# Fitting a nanobody to a BIG2 domain-containing protein

The surface this nanobody covers consists mainly of target strands and their adjoining loops, where exposed backbone lies beside hydrophobic side chains. The target is a BIG2 domain-containing protein from an Armatimonadota bacterium. However plausible, the structures and binding effects described here are predictions, not measurements.

Target sequence: MSETQYWDVFPKSIKVSKVAYPVSVSLTLRGTPRGTVIFESANTGVATVSAEGVVSLGTTLGGSEITVYDSDDRDSVRFVRVEVVEYGKSDIQVS

Starting nanobody: QVQLQESGGGLVQAGDSLRLSCAASGRTDNIKAMGWFRQAPGKEREFVAASDDGTYYADSVKGRFTISRNNAKNTVYLQMNSLKPEDTAVYYCVALRMIIDEDTGEIELINYWGQGTQVTVSS

A model of the two together, with the target as the first chain:
């Protein structure tokens, strides 16, 4: 709810079936942080995130957590869960 | 559900050109990206090119292959110039569809794959 948060980030979760090329998904900020918003990926082998909030992922299986915080209010932290999963085992097994 | 149909493969000589096409049908309103992969005999499937916000190429094809996309037709093309025997492979079209769960705010990106089209480049 916007009345309980002075800023927020969306989406809260990104799930990608493994691709053999990188894909980008932009995170969206709502509201007005007090300082600079900083994005960090806990596992850059699975997903990276730019200073502008562009998440790049899809080629490496696994998960990461994107931490999004206000540099002028370090307790004001948001999380975006990102995952790269294997597509179904029978998905397109064309011999 | 997205269905992909490749066309344009064939047998050519080294130095020739080919143009592959892939048309998507079904639920095509949320296709974020389309692209191409290839698999040569005895090798792992490898990325060739993709059209998303921009264009992306594997190093082995840069300068020789050009990807283009007609979003109105949900069709992607791969222009392959200066073909080499090393380009011999089955070429697969792929589409990445974005699914948004409005209840949870989650985004899911799912690959759909075509059946493949054979490209053979003789020396």
């Amino acid at each position: 709810m916007s009345e309980t948060q002075y800023w927020d980030v969306f989406p809260k979760s990104i799930k990608v079936s493994k691709v053999a090329y990188p894909v980008s998904v932009s995170l969206t900020l709502r509201g007005t942080p007090r300082g600079t918003v900083i994005f960090e990926s806990a596992n850059t082998g699975v997903a990276t995130v730019s200073a502008e909030g562009v998440v790049s992922l899809g080629t490496t299986l696994g998960g990461s957590e994107i931490t999004v915080y206000d540099s002028d209010d370090r307790d004001s932290v948001r999380f975006v869960r990102v995952e790269v999963v294997e597509y179904g085992k029978s998905d397109i097994q064309v011999s | 559900q997205v269905q992909l149909q490749e066309s344009g493969g064939g047998l050519v000589q080294a130095g020739d050109s080919l143009r592959l096409s892939c048309a998507a049908s079904g639920r095509t309103d949320n296709i974020k990206a389309m692209g191409w992969f290839r698999q040569a005999p005895g090798k792992e499937r490898e990325f060739v090119a993709a059209s998303d916000d921009g264009t992306y190429y594997a190093d082995s094809v840069k300068g020789r292959f050009t990807i283009s996309r007609n979003n109105a037709k949900n069709t992607v093309y791969l222009q392959m110039n200066s073909l080499k025997p090393e380009d011999t492979a089955v070429y697969y079209c792929v589409a990445l569809r974005m699914i948004i769960d409005e209840d949870t705010g989650e985004i899911e990106l799912i690959n759909y794959w075509g059946q493949g089209t054979q490209v053979t480049v003789s020396s």

Residues are numbered sequentially along each chain, without an antibody scheme. At the start, the binder's CDR3 loop pairs like an extra strand with the backbone of target Ser13, Lys15 and Ser17. Its framework residues Phe37 and Phe47 rest against target Ala20 and Tyr21.

## Round 1: A50E and E108Y

Binder Ala50, in CDR2, rests against target Tyr21, and Glu108, in CDR3, against target Lys15. The combined change is predicted to hurt binding, so the starting design stays. No reliable complex emerges, leaving the cause open, though a charged glutamate may fit poorly against the ring.

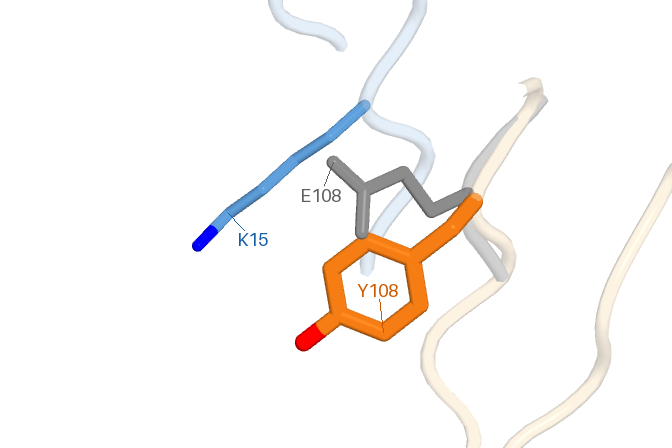
E108Y beside target Lys15, with the old side chain gray, the new one orange and the target blue. Dashes in these pictures mark polar contacts in a single prediction; a bond that most other predictions lack is treated as absent in the text.

## Round 2: G105S and I107V

In CDR3, Gly105 only grazes target Pro11, Lys12 and Ser13. Binder Ile107 lies against target Pro11 and pairs with the Ser13 and Lys15 backbone. In our computational screen, these edits are predicted to strengthen binding greatly, and both are carried forward.

Val107 keeps the old contacts, while Ser105 settles against target Phe10 and Lys12 and forms backbone hydrogen bonds with Lys12 and Ser13. Binder Ile100 and Glu102 also reach Phe10, and Glu102 forms a salt bridge with target Arg30, although binder Phe37 leaves target Ala20. Longer strand pairing probably helps seat the loop, but neither edit can be credited alone.

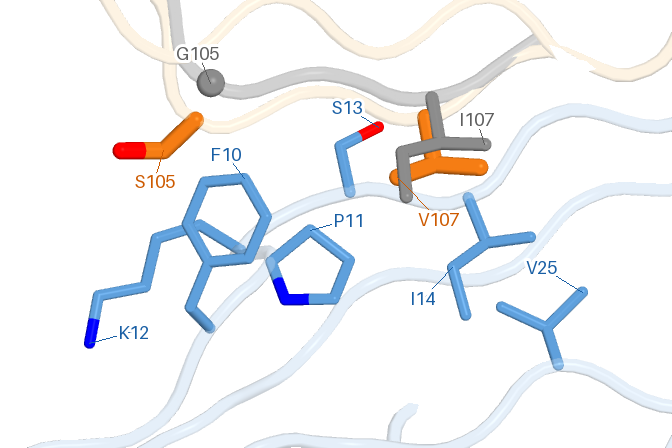
G105S and I107V with target Phe10, Pro11, Lys12 and Ser13.

## Round 3: D52E and E108Y

Asp52, in CDR2, brushes target Val23, and binder Glu108 leans on target Lys15. What this pair produces, in the prediction, is tighter binding, so both edits are kept.

Glu52 skims target Tyr21 through Ser24, Tyr108 stays against Lys15, and binder Leu109 gains a hydrogen bond to target Ser17. An aromatic ring may suit lysine's hydrocarbon stem. The result also makes A50E the likelier cause of the loss in round 1.

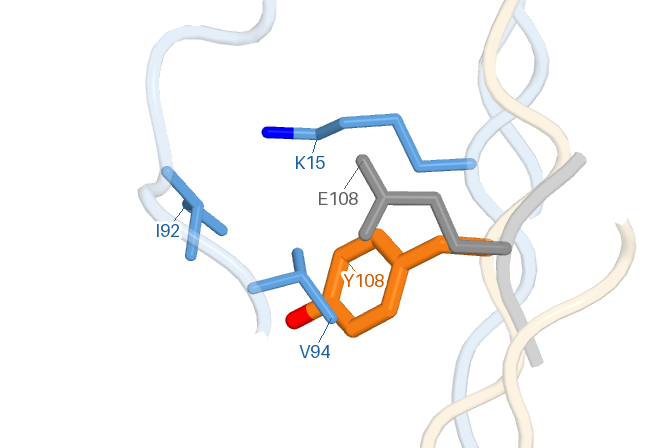
E108Y with target Lys15, Ile92 and Val94.

## Round 4: Y108N and I110L

In CDR3, Tyr108 lies along target Lys15, and Ile110 lightly touches target Ser17 and Ser90. The change is expected to hurt binding relative to the best design so far, and is dropped.

Asn108 scarcely reaches Lys15, and Leu110 only grazes Ser17. Binder Leu96 and Asn111 lose their packing against target Val19 and Ser17, respectively. A small polar residue at 108 probably covers too little surface, though I110L may contribute.

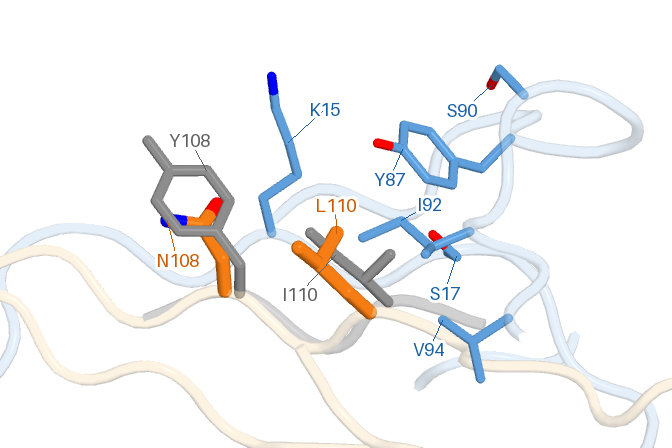
Y108N and I110L with target Lys15, Ser17, Ser90 and Val94.

## Round 5: K32Y and I99V

Lys32, in CDR1, hydrogen-bonds to the backbone of target Ser24, while Ile99, in CDR3, brushes target Val94. These edits are predicted to weaken binding greatly, and neither is kept. The variant cannot be placed dependably on the target, so contacts do not explain the loss.

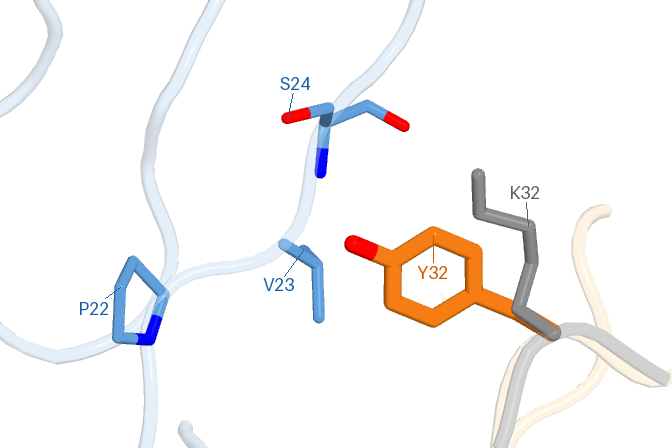
K32Y, laid onto the earlier design's pose, with target Pro22, Val23 and Ser24.

## Round 6: E52M and I110K

Binder Glu52 skims target Tyr21 through Ser24, and Ile110 just reaches target Ser17 and Ser90. What these edits produce is much weaker predicted binding, and they are discarded. The binding geometry is uncertain. A new charge beside the paired strand could be costly, but its effect cannot be separated from the methionine's.

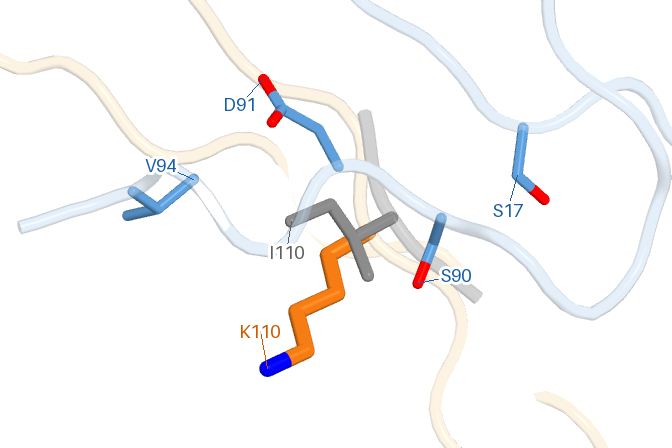
I110K with target Ser17, Ser90, Asp91 and Val94.

## Round 7: S105E and L109M

Both CDR3 residues pair with the target's backbone. Ser105 also contacts target Phe10 and Lys12, and Leu109 nestles against target Val16, Val23 and Val25. The change is computed to be roughly neutral for binding, so the best design so far stands.

Backbone pairing survives. Glu105 forms a salt bridge with Lys12 but sits near the like charge of target Asp8, and these effects may cancel. Met109 keeps Val16 and Val23 while losing Val25, and binder Lys32 loses its bond to target Ser24.

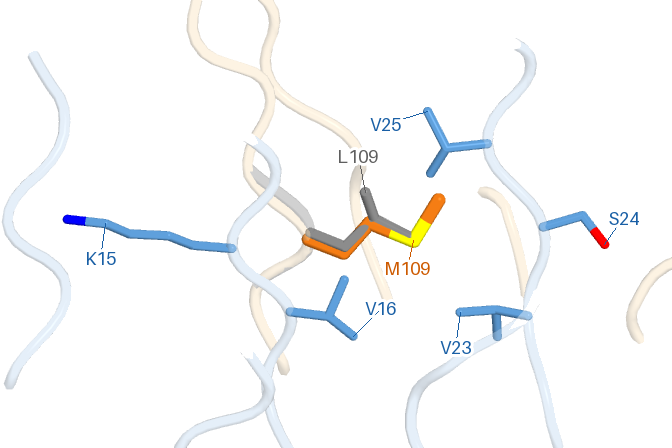
L109M with target Val16, Val23 and Val25.

## Round 8: L109T

Binder Leu109 covers the target's valine patch and pairs with the backbone of its Lys15 and Ser17. In our computational screen, L109T is predicted to weaken binding, so leucine stays.

Thr109 loses the valine contacts and the backbone pairing with Ser17, though it still hydrogen-bonds there. Binder Leu96 and Asn111 lose contacts along target Ser17 to Val19. New bonds from binder Asn111 and Trp113 to target Asp91, Ile92 and Val94 apparently do not compensate. Threonine is probably too short and polar for this patch.

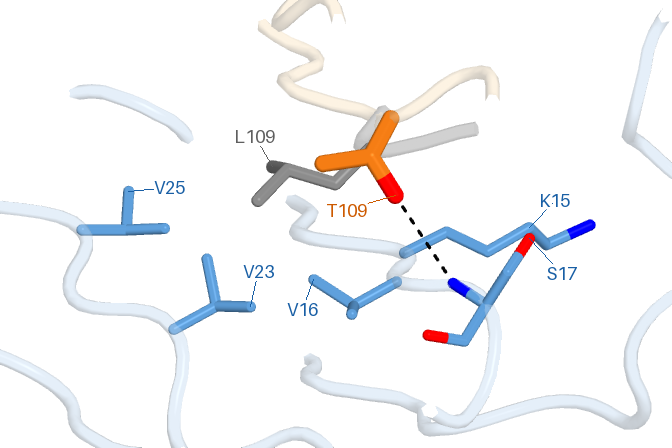
L109T with target Val16, Ser17, Val23 and Val25.

## Round 9: Y56R and L109F

Tyr56, in CDR2, presses against target Tyr21, and binder Leu109 against the valine patch. The modelled result is far weaker binding, and the pair is set aside. With no trustworthy complex, we can only suspect that arginine suits Tyr21 poorly, or that a rigid ring fits the valines awkwardly.

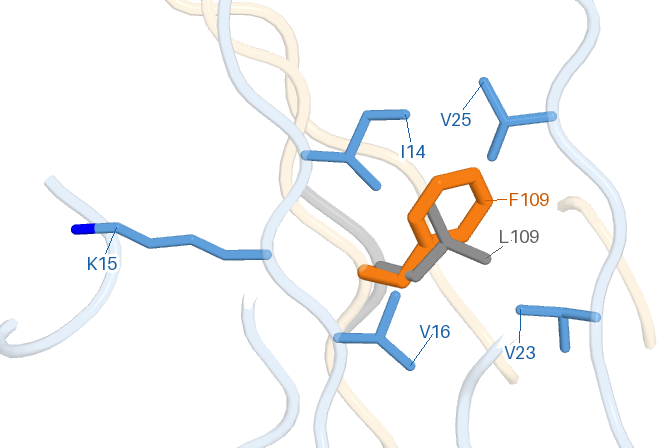
L109F with target Ile14, Val16, Val23 and Val25.

## Round 10: A50V and L109R

Binder Ala50 touches target Tyr21, while Leu109 sits on the target's valines. This change is predicted to hurt binding severely and is not kept. No credible arrangement is found. Burying arginine's charge among valines is a likely penalty, and the larger residue at 50 may also crowd Tyr21.

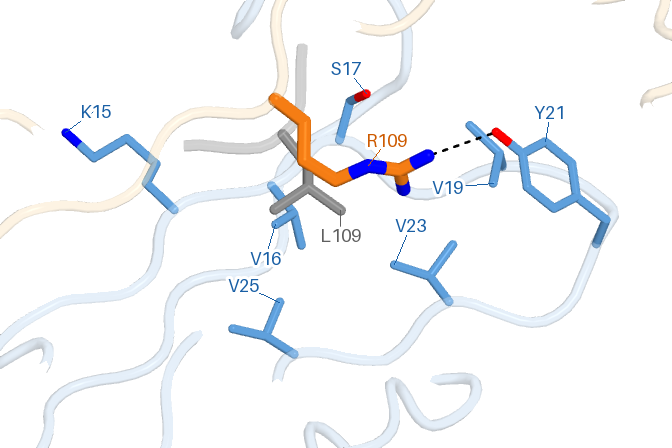
L109R with target Val16, Val19, Tyr21, Val23 and Val25.

## Round 11: E52L and Y56L

In CDR2, Glu52 grazes target Tyr21 through Ser24, and Tyr56 rests on Tyr21. Our screen predicts that these edits weaken binding, so both are dropped.

Both leucines contact Tyr21, but binder Lys32 loses its hydrogen bond to target Ser24. Leucine may be a poor substitute for the ring at 56, and its side chain cannot replace the lost bond.

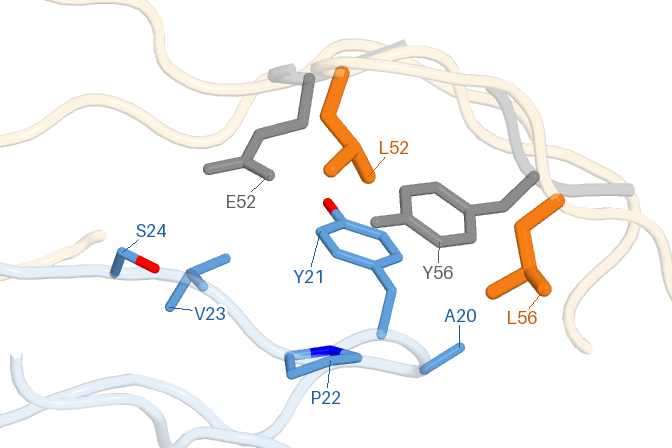
E52L and Y56L with target Ala20 through Ser24.

## Round 12: M98L

Met98, in CDR3, has no consistent contact with the target. What M98L produces is essentially unaltered predicted binding, and methionine is retained. Leu98 finds no lasting partner either, which probably explains the indifference. Binder Leu109 loses contact with target Val25 at no evident cost.

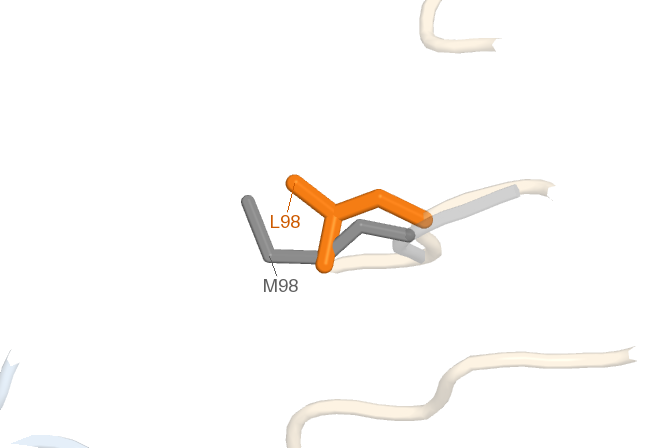
M98L, with no target residue close enough to draw.

## Round 13: E102Y and S105T

In CDR3, Glu102 contacts target Phe10 and forms the salt bridge with target Arg30. Binder Ser105 lies against Phe10 and target Lys12, with its side chain bonded to the Lys12 backbone. The change is expected to hurt binding and is discarded.

Tyr102 makes no stable contact. Thr105 preserves packing and backbone pairing but loses the side-chain bond. The missing salt bridge is a plausible cause, though both positions give something up.

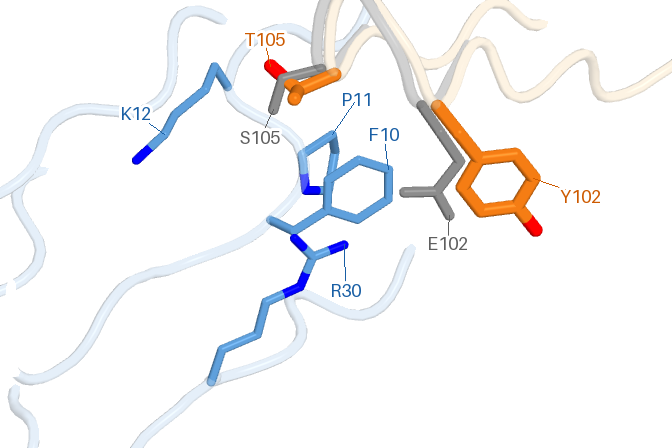
E102Y and S105T with target Phe10, Pro11, Lys12 and Arg30.

## Round 14: E52Y

Binder Glu52 makes only glancing contact with target Tyr21 through Ser24. In our computational screen, E52Y is predicted to strengthen binding greatly, and it joins the best design so far.

Tyr52 fits against Tyr21 and Val23 and hydrogen-bonds to the Ser24 backbone, while binder Lys32 gives up its bond there. As the only edit, E52Y earns the credit. Tyrosine probably works by combining a ring for the hydrophobic surface with a hydroxyl for the backbone.

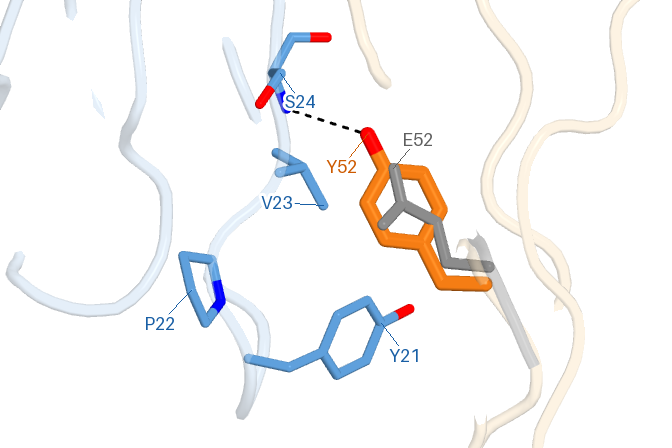
E52Y with target Tyr21, Pro22, Val23 and Ser24.

## Round 15: L109Y and I110T

Binder Leu109 now contacts target Val16 and Val23, and Ile110 rests on target Val94. What the pair produces is much weaker computed binding, so neither edit is kept.

Tyr109 maintains backbone pairing and valine packing, even reaching target Val25. Thr110 leaves Val94 and merely brushes target Ser17, Ser90 and Asp91. Binder Ile100 and Glu102 lose target Phe10, and the salt bridge to target Arg30 breaks. A bulkier residue at 109 or lost packing at 110 may shift the whole loop.

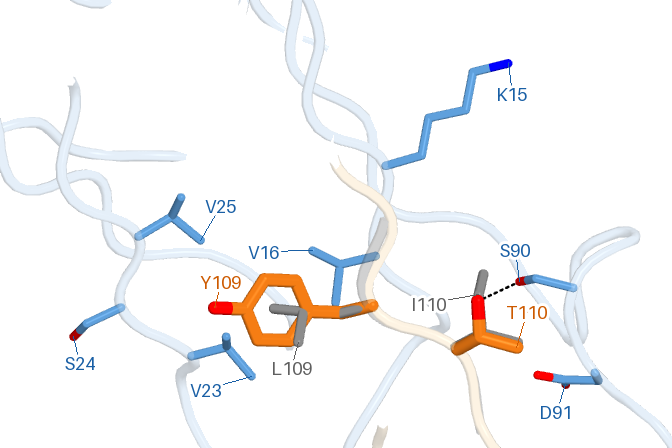
L109Y and I110T with target Val16, Val23, Val25, Ser90 and Asp91.

## Round 16: E102Y and S105V

Binder Glu102 engages target Phe10 and Arg30, while Ser105 engages target Phe10, Lys12 and Ser13. The change is predicted to hurt binding and is dropped.

Tyr102 again finds no steady partner. Val105 keeps only its Phe10 packing and backbone bond with Lys12. Binder Ile100 also leaves Phe10, and binder Leu109 leaves target Val23. Losing the salt bridge and serine's hydroxyl together probably loosens CDR3.

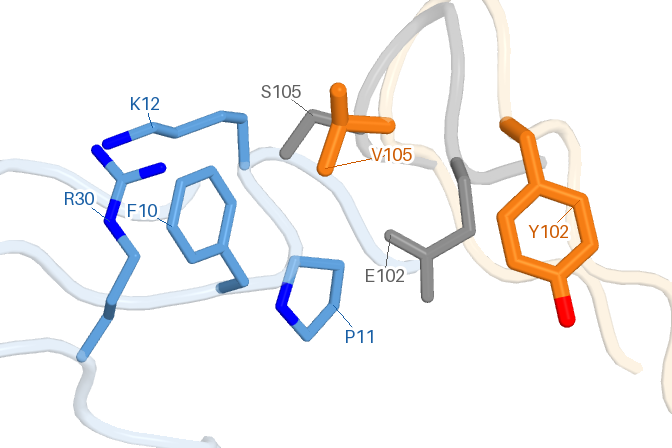
E102Y and S105V with target Phe10, Pro11, Lys12 and Arg30.

## The resulting design

The best design overall comes from round 14 and is predicted to bind far better than the start. It carries G105S, I107V, E108Y and D52Y, the last reached by way of glutamate.

Final nanobody: QVQLQESGGGLVQAGDSLRLSCAASGRTDNIKAMGWFRQAPGKEREFVAASYDGTYYADSVKGRFTISRNNAKNTVYLQMNSLKPEDTAVYYCVALRMIIDEDTSEVYLINYWGQGTQVTVSS

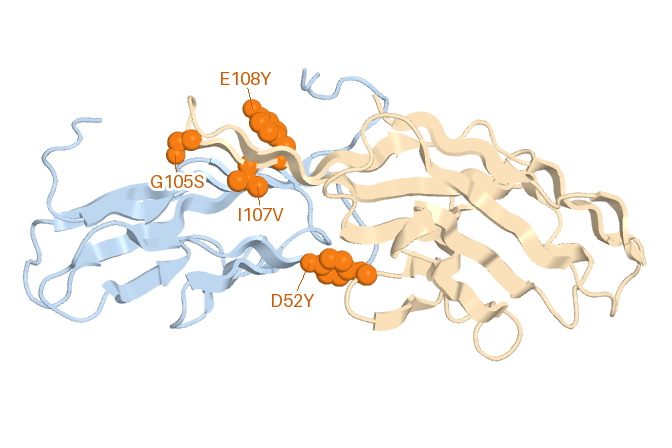
The final complex, with the target pale blue, the binder pale orange and the side chains that differ from the start as orange spheres.

## What this target wants from a binder

The predictions favor a CDR3 that pairs with the target's backbone from Lys12 to Ser17. Binder position 109 calls for a medium-sized, nonaromatic hydrophobic side chain against target Val16 and Val23. Leucine serves and methionine appears tolerated, whereas threonine fares worse, as do the paired edits that put a ring or arginine there.

Around target Phe10 and Pro11, the favored arrangement uses binder Ile100, Ser105 and Val107, with Glu102 answering the charge of target Arg30. Binder Tyr108 against target Lys15 and Ile110 against target Val94 are also worth keeping, although these preferences rest on contacts and paired edits.

Around target Tyr21, the predictions favor aromatic residues at binder positions 52 and 56 and a small alanine at 50, alongside framework Phe47. Tyr52 has the clearest support, offering both packing and a hydrogen bond to the backbone of target Ser24. The modelled results argue against enlarging position 50, placing charges on the hydrophobic patches, or giving up the salt bridge to Arg30.